Side-chain replacements in a minibinder against RbfA

The target is 30S ribosome-binding factor RbfA from an unclassified Hydrogenobaculum, possibly one domain of it: MSKQKDMLKRTIEKEVANILVKDIENIPGFVTVNGVLLSEDGKNVLISISVLEKDKEDAVLKRLQSARDYIRHLLAKRIKTKSLPKIDFVVSKED

The starting design is a 66-residue minibinder: SEEEEEFASFVQELARQAVRAMRQIVKELRAKGEPSFETLAEAFAELLRQFRQNLEIYRRDLEENQ

Modelled complex:
């Protein structure tokens, strides 16, 4: 169970990074996916990001949040599942 | 392979974004006054750290899929 969830987390991390770099236009900063937290019931995914430009964190977060449904759609297609968890984004505190 | 081509495409696009970000950072620093070498070096080092972090996500997935 935990091994399967760990593999899913790694796949989501990679595929979201791909989507953010290739498929989402007008992100107003340089974004890095730091990690993914999958809820115990598997219904929610929280994607932790950092933004190189500290003064652009809020703008980047708002841009990604506005695209959540689109990002989830692309992610579901890449993972080939109809039951992908709901996704959301947070900015990580760098130490 | 298709996975290697996807990774190369990811790296190419990420590099484009990194260059764009660095140009903007330098532009904004110069608007605040002439930035020191240390300030520029720290900004570039942080960009490289984050660039590497993006690549590590691919590396971890490739290792687990082998």
């Amino acid at each position: 169970m935990s091994k399967q969830k760990d593999m899913l987390k790694r796949t989501i991390e990679k595929e979201v990074a791909n989507i953010l770099v290739k498929d989402i236009e007008n992100i107003p900063g340089f974004v890095t996916v730091n990690g993914v937290l999958l809820s115990e019931d598997g219904k929610n995914v929280l994607i932790s990001i950092s933004v190189l430009e500290k003064d652009k964190e809020d703008a980047v977060l708002k841009r990604l949040q506005s695209a959540r449904d689109y990002i989830r759609h692309l992610l579901a297609k890449r993972i080939k599942t109809k039951s992908l968890p709901k996704i959301d984004f947070v900015v990580s505190k760098e130490d | 392979s298709e996975e290697e081509e996807e990774f190369a495409s990811f790296v190419q696009e990420l590099a484009r974004q990194a260059v764009r970000a660095m140009r903007q950072i330098v532009k904004e620093l110069r608007a605040k006054g002439e930035p020191s070498f240390e300030t520029l070096a720290e900004a570039f080092a942080e960009l490289l750290r984050q660039f590497r972090q993006n690549l590590e996500i691919y590396r971890r997935d490739l290792e687990e899929n082998q």

The site combines a largely charged helical stretch of the target, from M7 to K22, with the exposed loop residues F30 and L52 and the strand around T32. The binder's first helix lies over target N18, V21 and F30. Its second runs from target L52 past T32 to K14 and R10. All structures and binding effects here come from computation, and none has been measured. Each trial is built on the best design so far and compared with it.

The first trial makes Q17E, Q50Y, I57V and Y58R, and predicted affinity decreases sharply. No reliable complex emerges, so only the old contacts can guide us. Binder Q17 hydrogen-bonds to the backbone of target V21, and binder Q50 to target T32 and the L52 backbone. Glutamate cannot donate such a bond, and tyrosine may be too long. Valine also shortens the reach toward target V33, while arginine puts positive charge beside target K14.

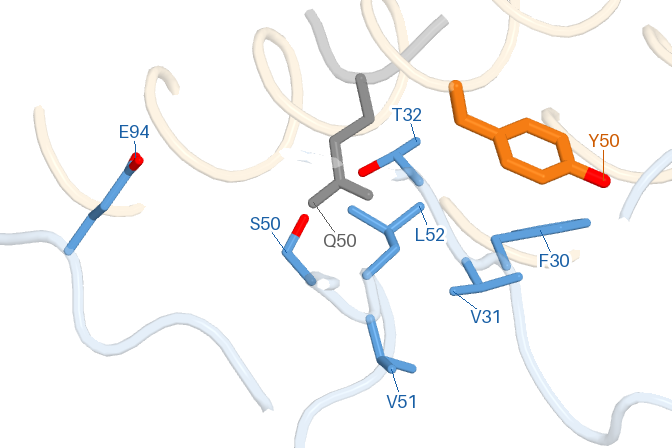
Q50Y near target F30, T32 and L52, with the old side chain in gray, the new one in orange and target residues in blue. Here and below, any dashes link polar atoms that lie close in one sampled model; the text goes by what most predictions agree on, which may be fewer bonds.

Trial 2 pairs E13D with L14P and is expected to reduce affinity greatly, leaving no dependable pose. Both original residues rest on target V21, and the leucine also covers F30. Proline is the likelier culprit, since it removes hydrophobic surface and tends to disrupt the middle of a helix.

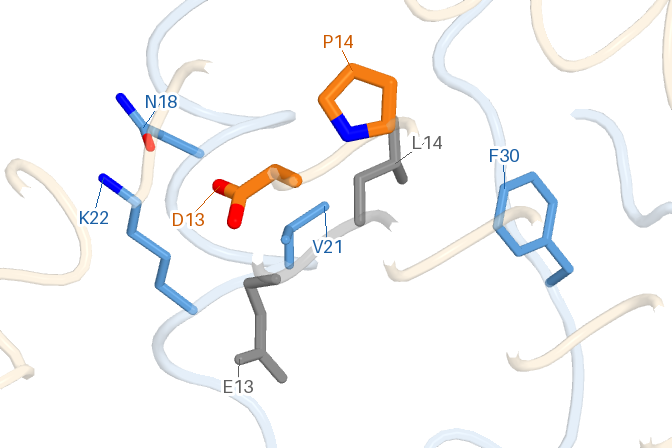
L14P and E13D, overlaid on the earlier pose, near target V21 and F30.

With F10I and E13V in trial 3, the modelled interaction gets much weaker and the binder's placement becomes uncertain. Binder F10 spreads across target A17, N18 and V21, a surface isoleucine probably covers less well. Both new residues are also beta-branched, which suits a helix less well.

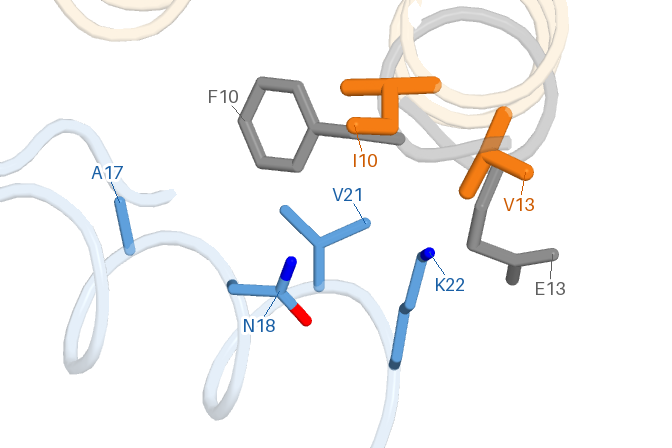
F10I and E13V beside target A17, N18, V21 and K22.

Trial 4 brings in Q50H and Y58Q, and predicted affinity increases. Histidine gives up the bond to the target's L52 backbone but keeps the one to T32, stays against F30 and L52, and adds contact with target S50. A flat, polar ring plausibly suits this mixed surface. Glutamine trades tyrosine's contacts with target K14 and N18 for a hydrogen bond to the K14 backbone, while binder F10 loses touch with target A17. Either replacement could be responsible, and both carry forward.

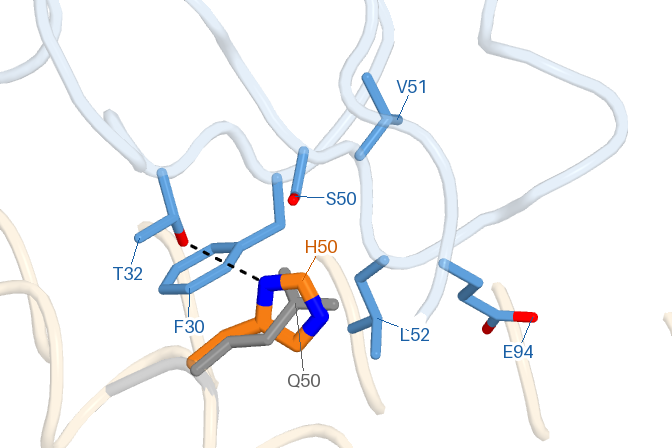
Q50H among target F30, T32, S50 and L52.

In trial 5, S9E, A18I, H50F and D61E together are predicted to diminish binding severely, with no convincing complex. Phenylalanine cannot make the hydrogen bond from binder H50 to target T32, and isoleucine may crowd target F30 where binder A18 fits. The serine's bond to target K22 is also at stake, whereas the aspartate only grazes target K14.

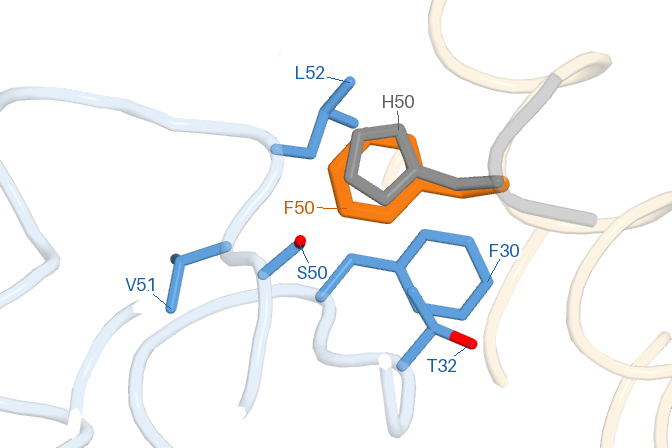
H50F next to target F30, T32 and L52.

E46D and N54L make up trial 6, where the modelled interaction weakens drastically and no pose can be trusted. Binder N54 hydrogen-bonds to target T32, which a leucine side chain cannot do. Aspartate also offers less length than binder E46 to lay against target L52.

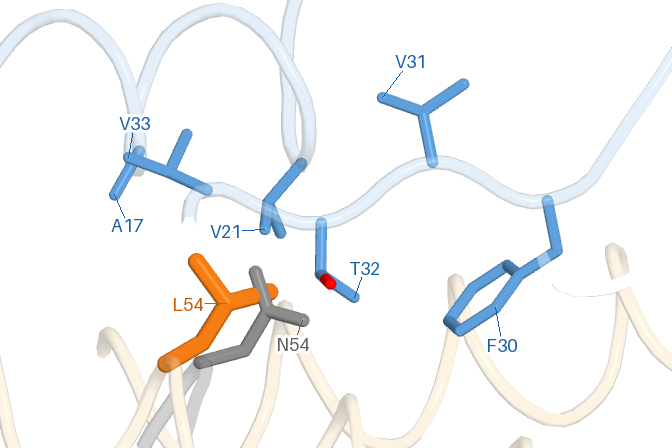
N54L near target V31, T32 and V33.

Trial 7 combines F10H, Q17D, I25V and F51A. Predicted affinity decreases steeply, and the model finds no settled arrangement. All four side chains shrink: binder F10 over target V21, Q17 over V21 and F30, I25 over L52 and E53, and F51 at the fringe of F30. Lost packing is a reasonable guess, possibly including packing within the binder.

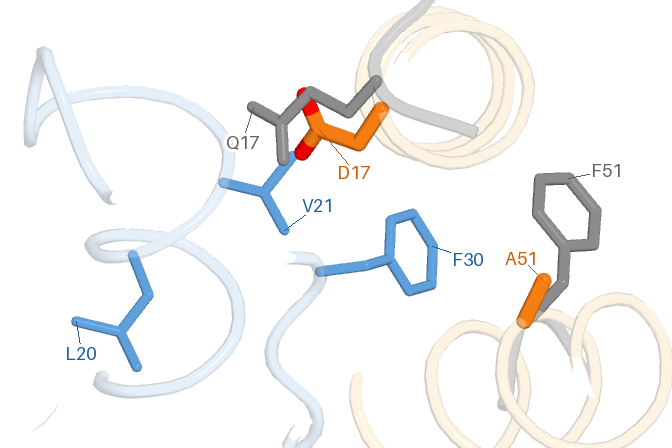
Q17D and F51A, overlaid on the earlier pose, with target L20, V21 and F30.

Trial 8 tries N54L with D61E, which is expected to reduce affinity by a wide margin, again without a reliable pose. The exchange at binder position 61 is conservative and involves only a faint contact with target K14. That points to the lost hydrogen bond to target T32, although N54L is never tested alone.

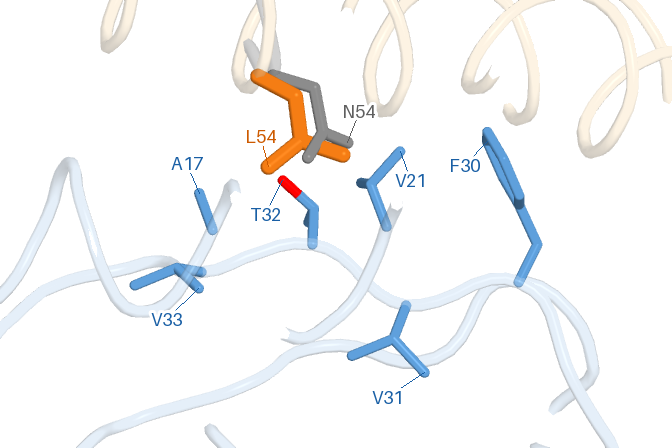
N54L with target F30, V31 and T32.

For L47Y and F51W in trial 9, the modelled interaction gets far weaker and the docking is unresolved. Binder L47 sits against target F30 and L52, with binder F51 just brushing F30. Enlarging both may overfill the space around that ring.

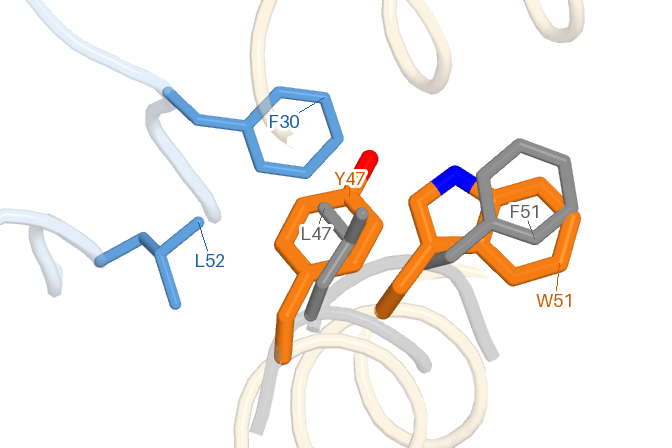
L47Y and F51W, overlaid on the earlier pose, beside target F30 and L52.

Trial 10, A18Y with L47I, is predicted to diminish binding heavily and yields no credible complex. Both original residues touch target F30. Tyrosine needs far more room than alanine, and isoleucine moves a branch toward the backbone, so I suspect a poor steric fit.

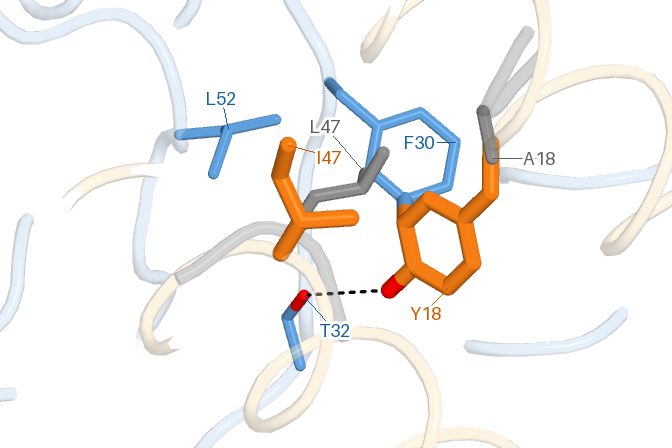
A18Y and L47I near target F30, T32 and L52.

Trial 11 introduces E3L and D61F, a pair expected to enhance affinity. Where aspartate only skimmed target K14, phenylalanine lies against R10, T11 and K14. Arginine and lysine offer long aliphatic stems and positive ends, and both suit an aromatic ring. The leucine, at a position with no steady contact before, only brushes target K14, so the ring is the likelier contributor. Elsewhere, binder E6 gains a salt bridge to target K14 and packing on N18, binder F10 regains target A17, and binder H50 loses its bond to target T32. Both replacements are kept.

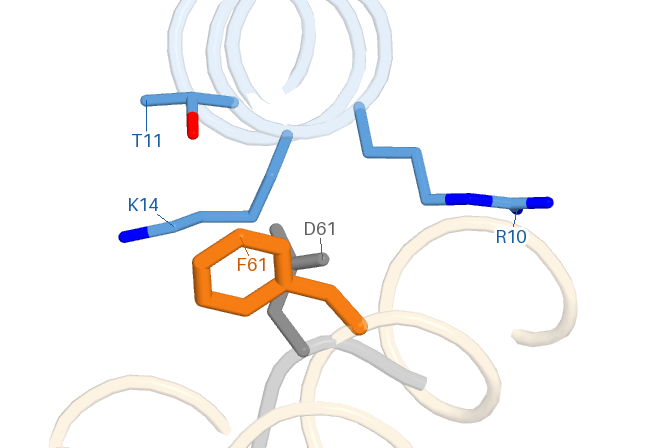
D61F beside target R10, T11 and K14.

After Q17N and N65Q in trial 12, predicted affinity is essentially unchanged. Asparagine still touches target F30 but loses V21, including the backbone hydrogen bond, and the new glutamine scarcely reaches target M7. Binder I57 picks up target V33, while binder E6 and Q58 each give up some contact. Neither replacement is adopted here.

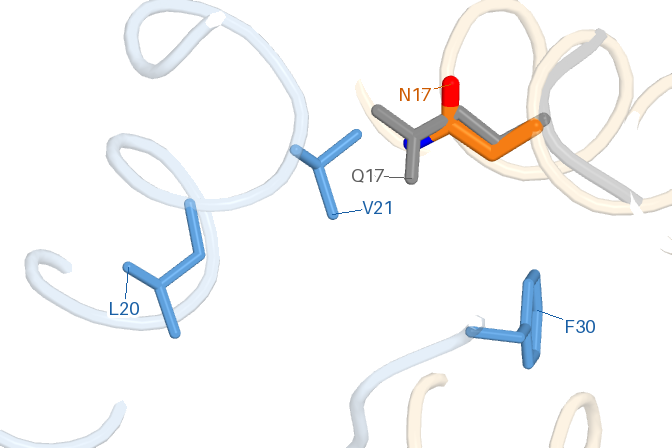
Q17N near target L20, V21 and F30.

Trial 13 makes E6S and L47A, and the modelled interaction gets much weaker. Binder position 6 loses its salt bridges to target K14 and R78 and its packing on N18, leaving a backbone hydrogen bond with K22. Alanine still touches target L52 but no longer F30. These losses seem to outweigh relief from the like charge of target E15, as well as binder H50's added contacts with target T32 and V51.

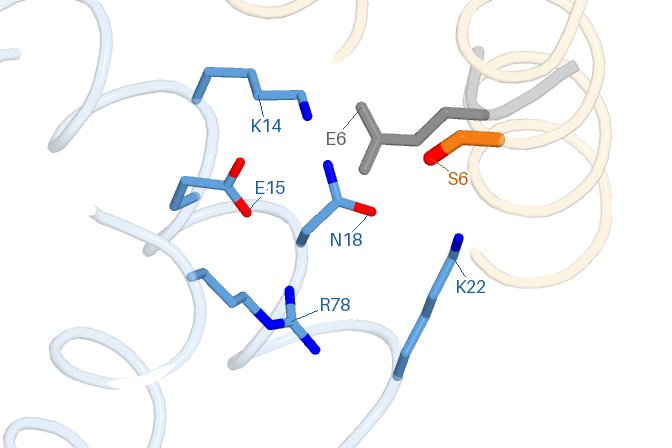
E6S among target K14, E15, N18, K22 and R78.

S9N, F10G, A18E and N54G follow in trial 14, and predicted affinity decreases greatly, with no dependable placement. The glycines remove the ring covering target V21 and the amide bonded to target T32 and the V31 backbone, and they probably loosen both helices. Glutamate puts a charge against target F30, and asparagine may disturb the serine's link to target K22.

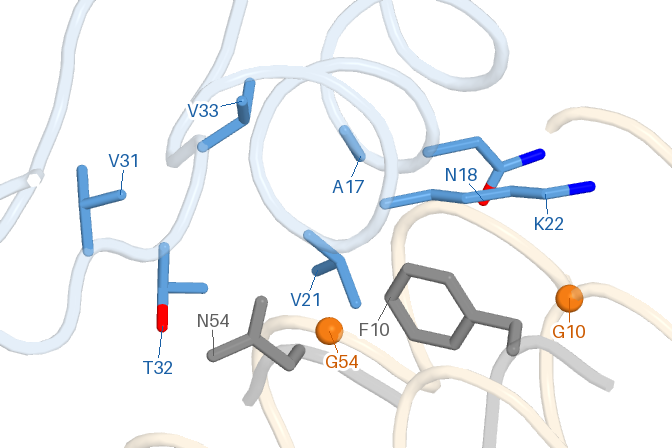
F10G and N54G with target A17, N18, V21, V31 and T32.

Trial 15 uses E6N and L47F and is expected to reduce affinity. Asparagine hydrogen-bonds to target K14 and N18 but cannot form the salt bridges. Phenylalanine, despite its size, touches target L52 and loses F30, just as alanine does, which suggests that leucine's shape matters. Binder Q53 gains a bond to the target's V33 backbone, but binder F10, Q58 and F61 all shed contacts.

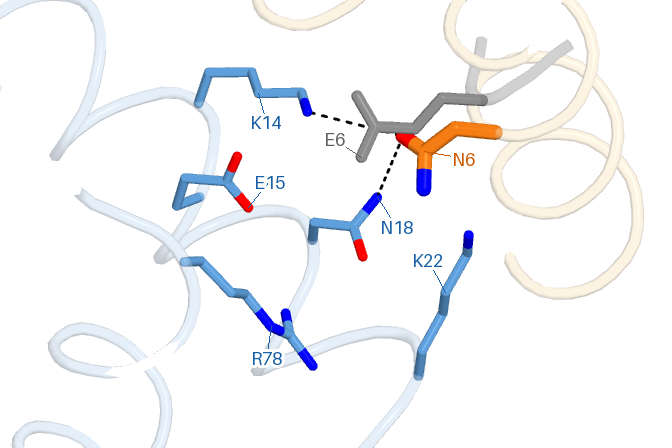
E6N among target K14, N18, K22 and R78.

In trial 16, Q17N, E46K, Q53K and Q58P are predicted to boost binding. Binder K46 keeps the packing on target L52 and adds a hydrogen bond to its backbone, which glutamate could not donate. Binder K53 settles onto target T32, which glutamine only grazed. This time N17 retains the bond to the target's V21 backbone, though trial 12 gives little reason to credit it. Proline gives up the hydrogen bonds to target K14 and N18 and hardly touches A17, so its contacts do not explain the gain. Binder E6 and I57 add packing on target K14 and V33 respectively, and binder F61 leaves target T11. All four replacements carry forward.

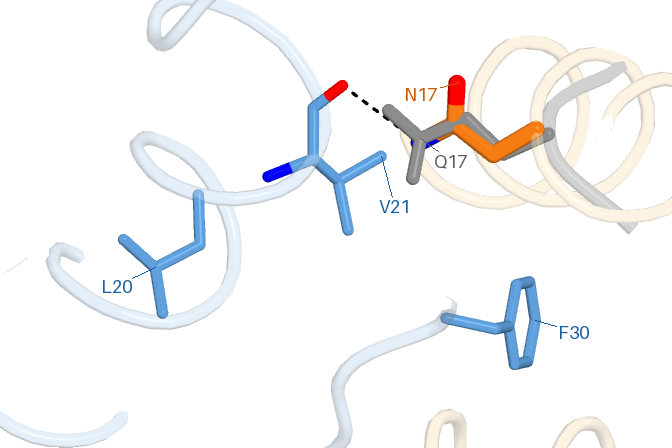
Q17N beside target L20, V21 and F30.

Trial 17 applies N17D, H50R, N54D and F61V, and the modelled interaction weakens severely, with no trustworthy pose. The aspartates cannot donate the hydrogen bonds that the asparagines make to the target's V21 and V31 backbones. Arginine replaces a compact ring against target F30 and L52, and valine probably cannot span target M7, R10 and K14.

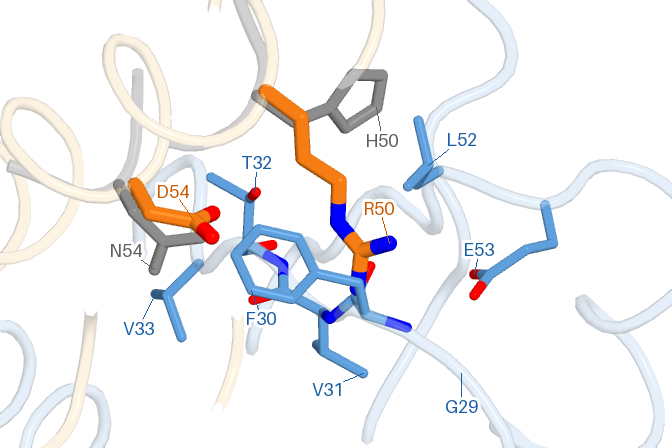
H50R and N54D, overlaid on the earlier pose, near target F30, V31, T32 and L52.

With E6L and L14F in trial 18, predicted affinity decreases sharply and the complex is again uncertain. Leucine cannot keep the salt bridge to target K14, and phenylalanine may be too bulky where binder L14 meets target V21 and F30.

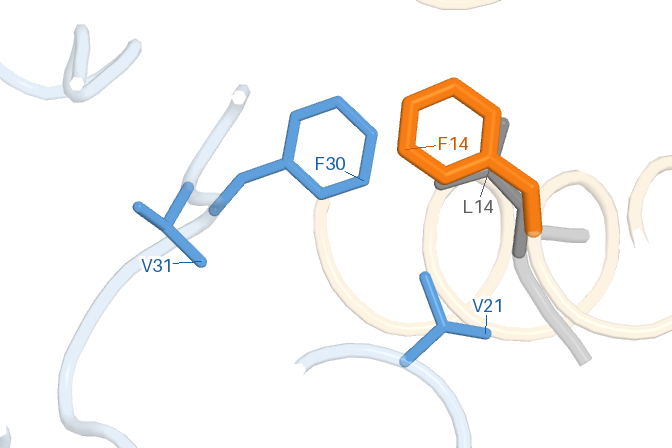
L14F with target V21, F30 and V31.

The best design overall comes from trial 16 and differs from the start by E3L, Q17N, E46K, Q50H, Q53K, Y58P and D61F. Its interface is confidently modelled, and its predicted affinity is far higher than the starting design's.

The final sequence is: SELEEEFASFVQELARNAVRAMRQIVKELRAKGEPSFETLAEAFAKLLRHFRKNLEIPRRFLEENQ

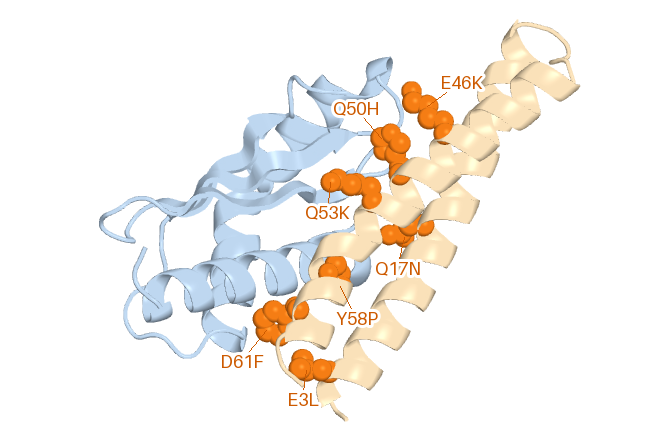
The final complex, with the target in pale blue, the binder in pale orange and side chains that differ from the start as orange spheres.

Since every trial changes several residues, the preferences at single positions remain inferences. The predictions favor a closely fitted hydrophobic cover for target V21, F30 and L52, made from binder F10, L14, L47 and the small A18. Around it they favor hydrogen-bond donors: an amide at binder position 17 for the target's V21 backbone, N54 for target V31 and T32, and K46 for the target's L52 backbone. A compact polar ring suits binder position 50, and lysine at 53 can rest on target T32. Along the target's basic helix, they favor an acid at binder position 6 to pair with K14, and an aromatic ring at 61 to lie across R10 and K14.

The changes to avoid, on these predictions, are extra bulk or lost packing around target F30, acids in place of the backbone-binding amides, and removal of the N54 amide or the E6 charge. Helix-breaking residues within the main contact patch also look unfavorable, although proline is tolerated at binder position 58, near the end of the second helix.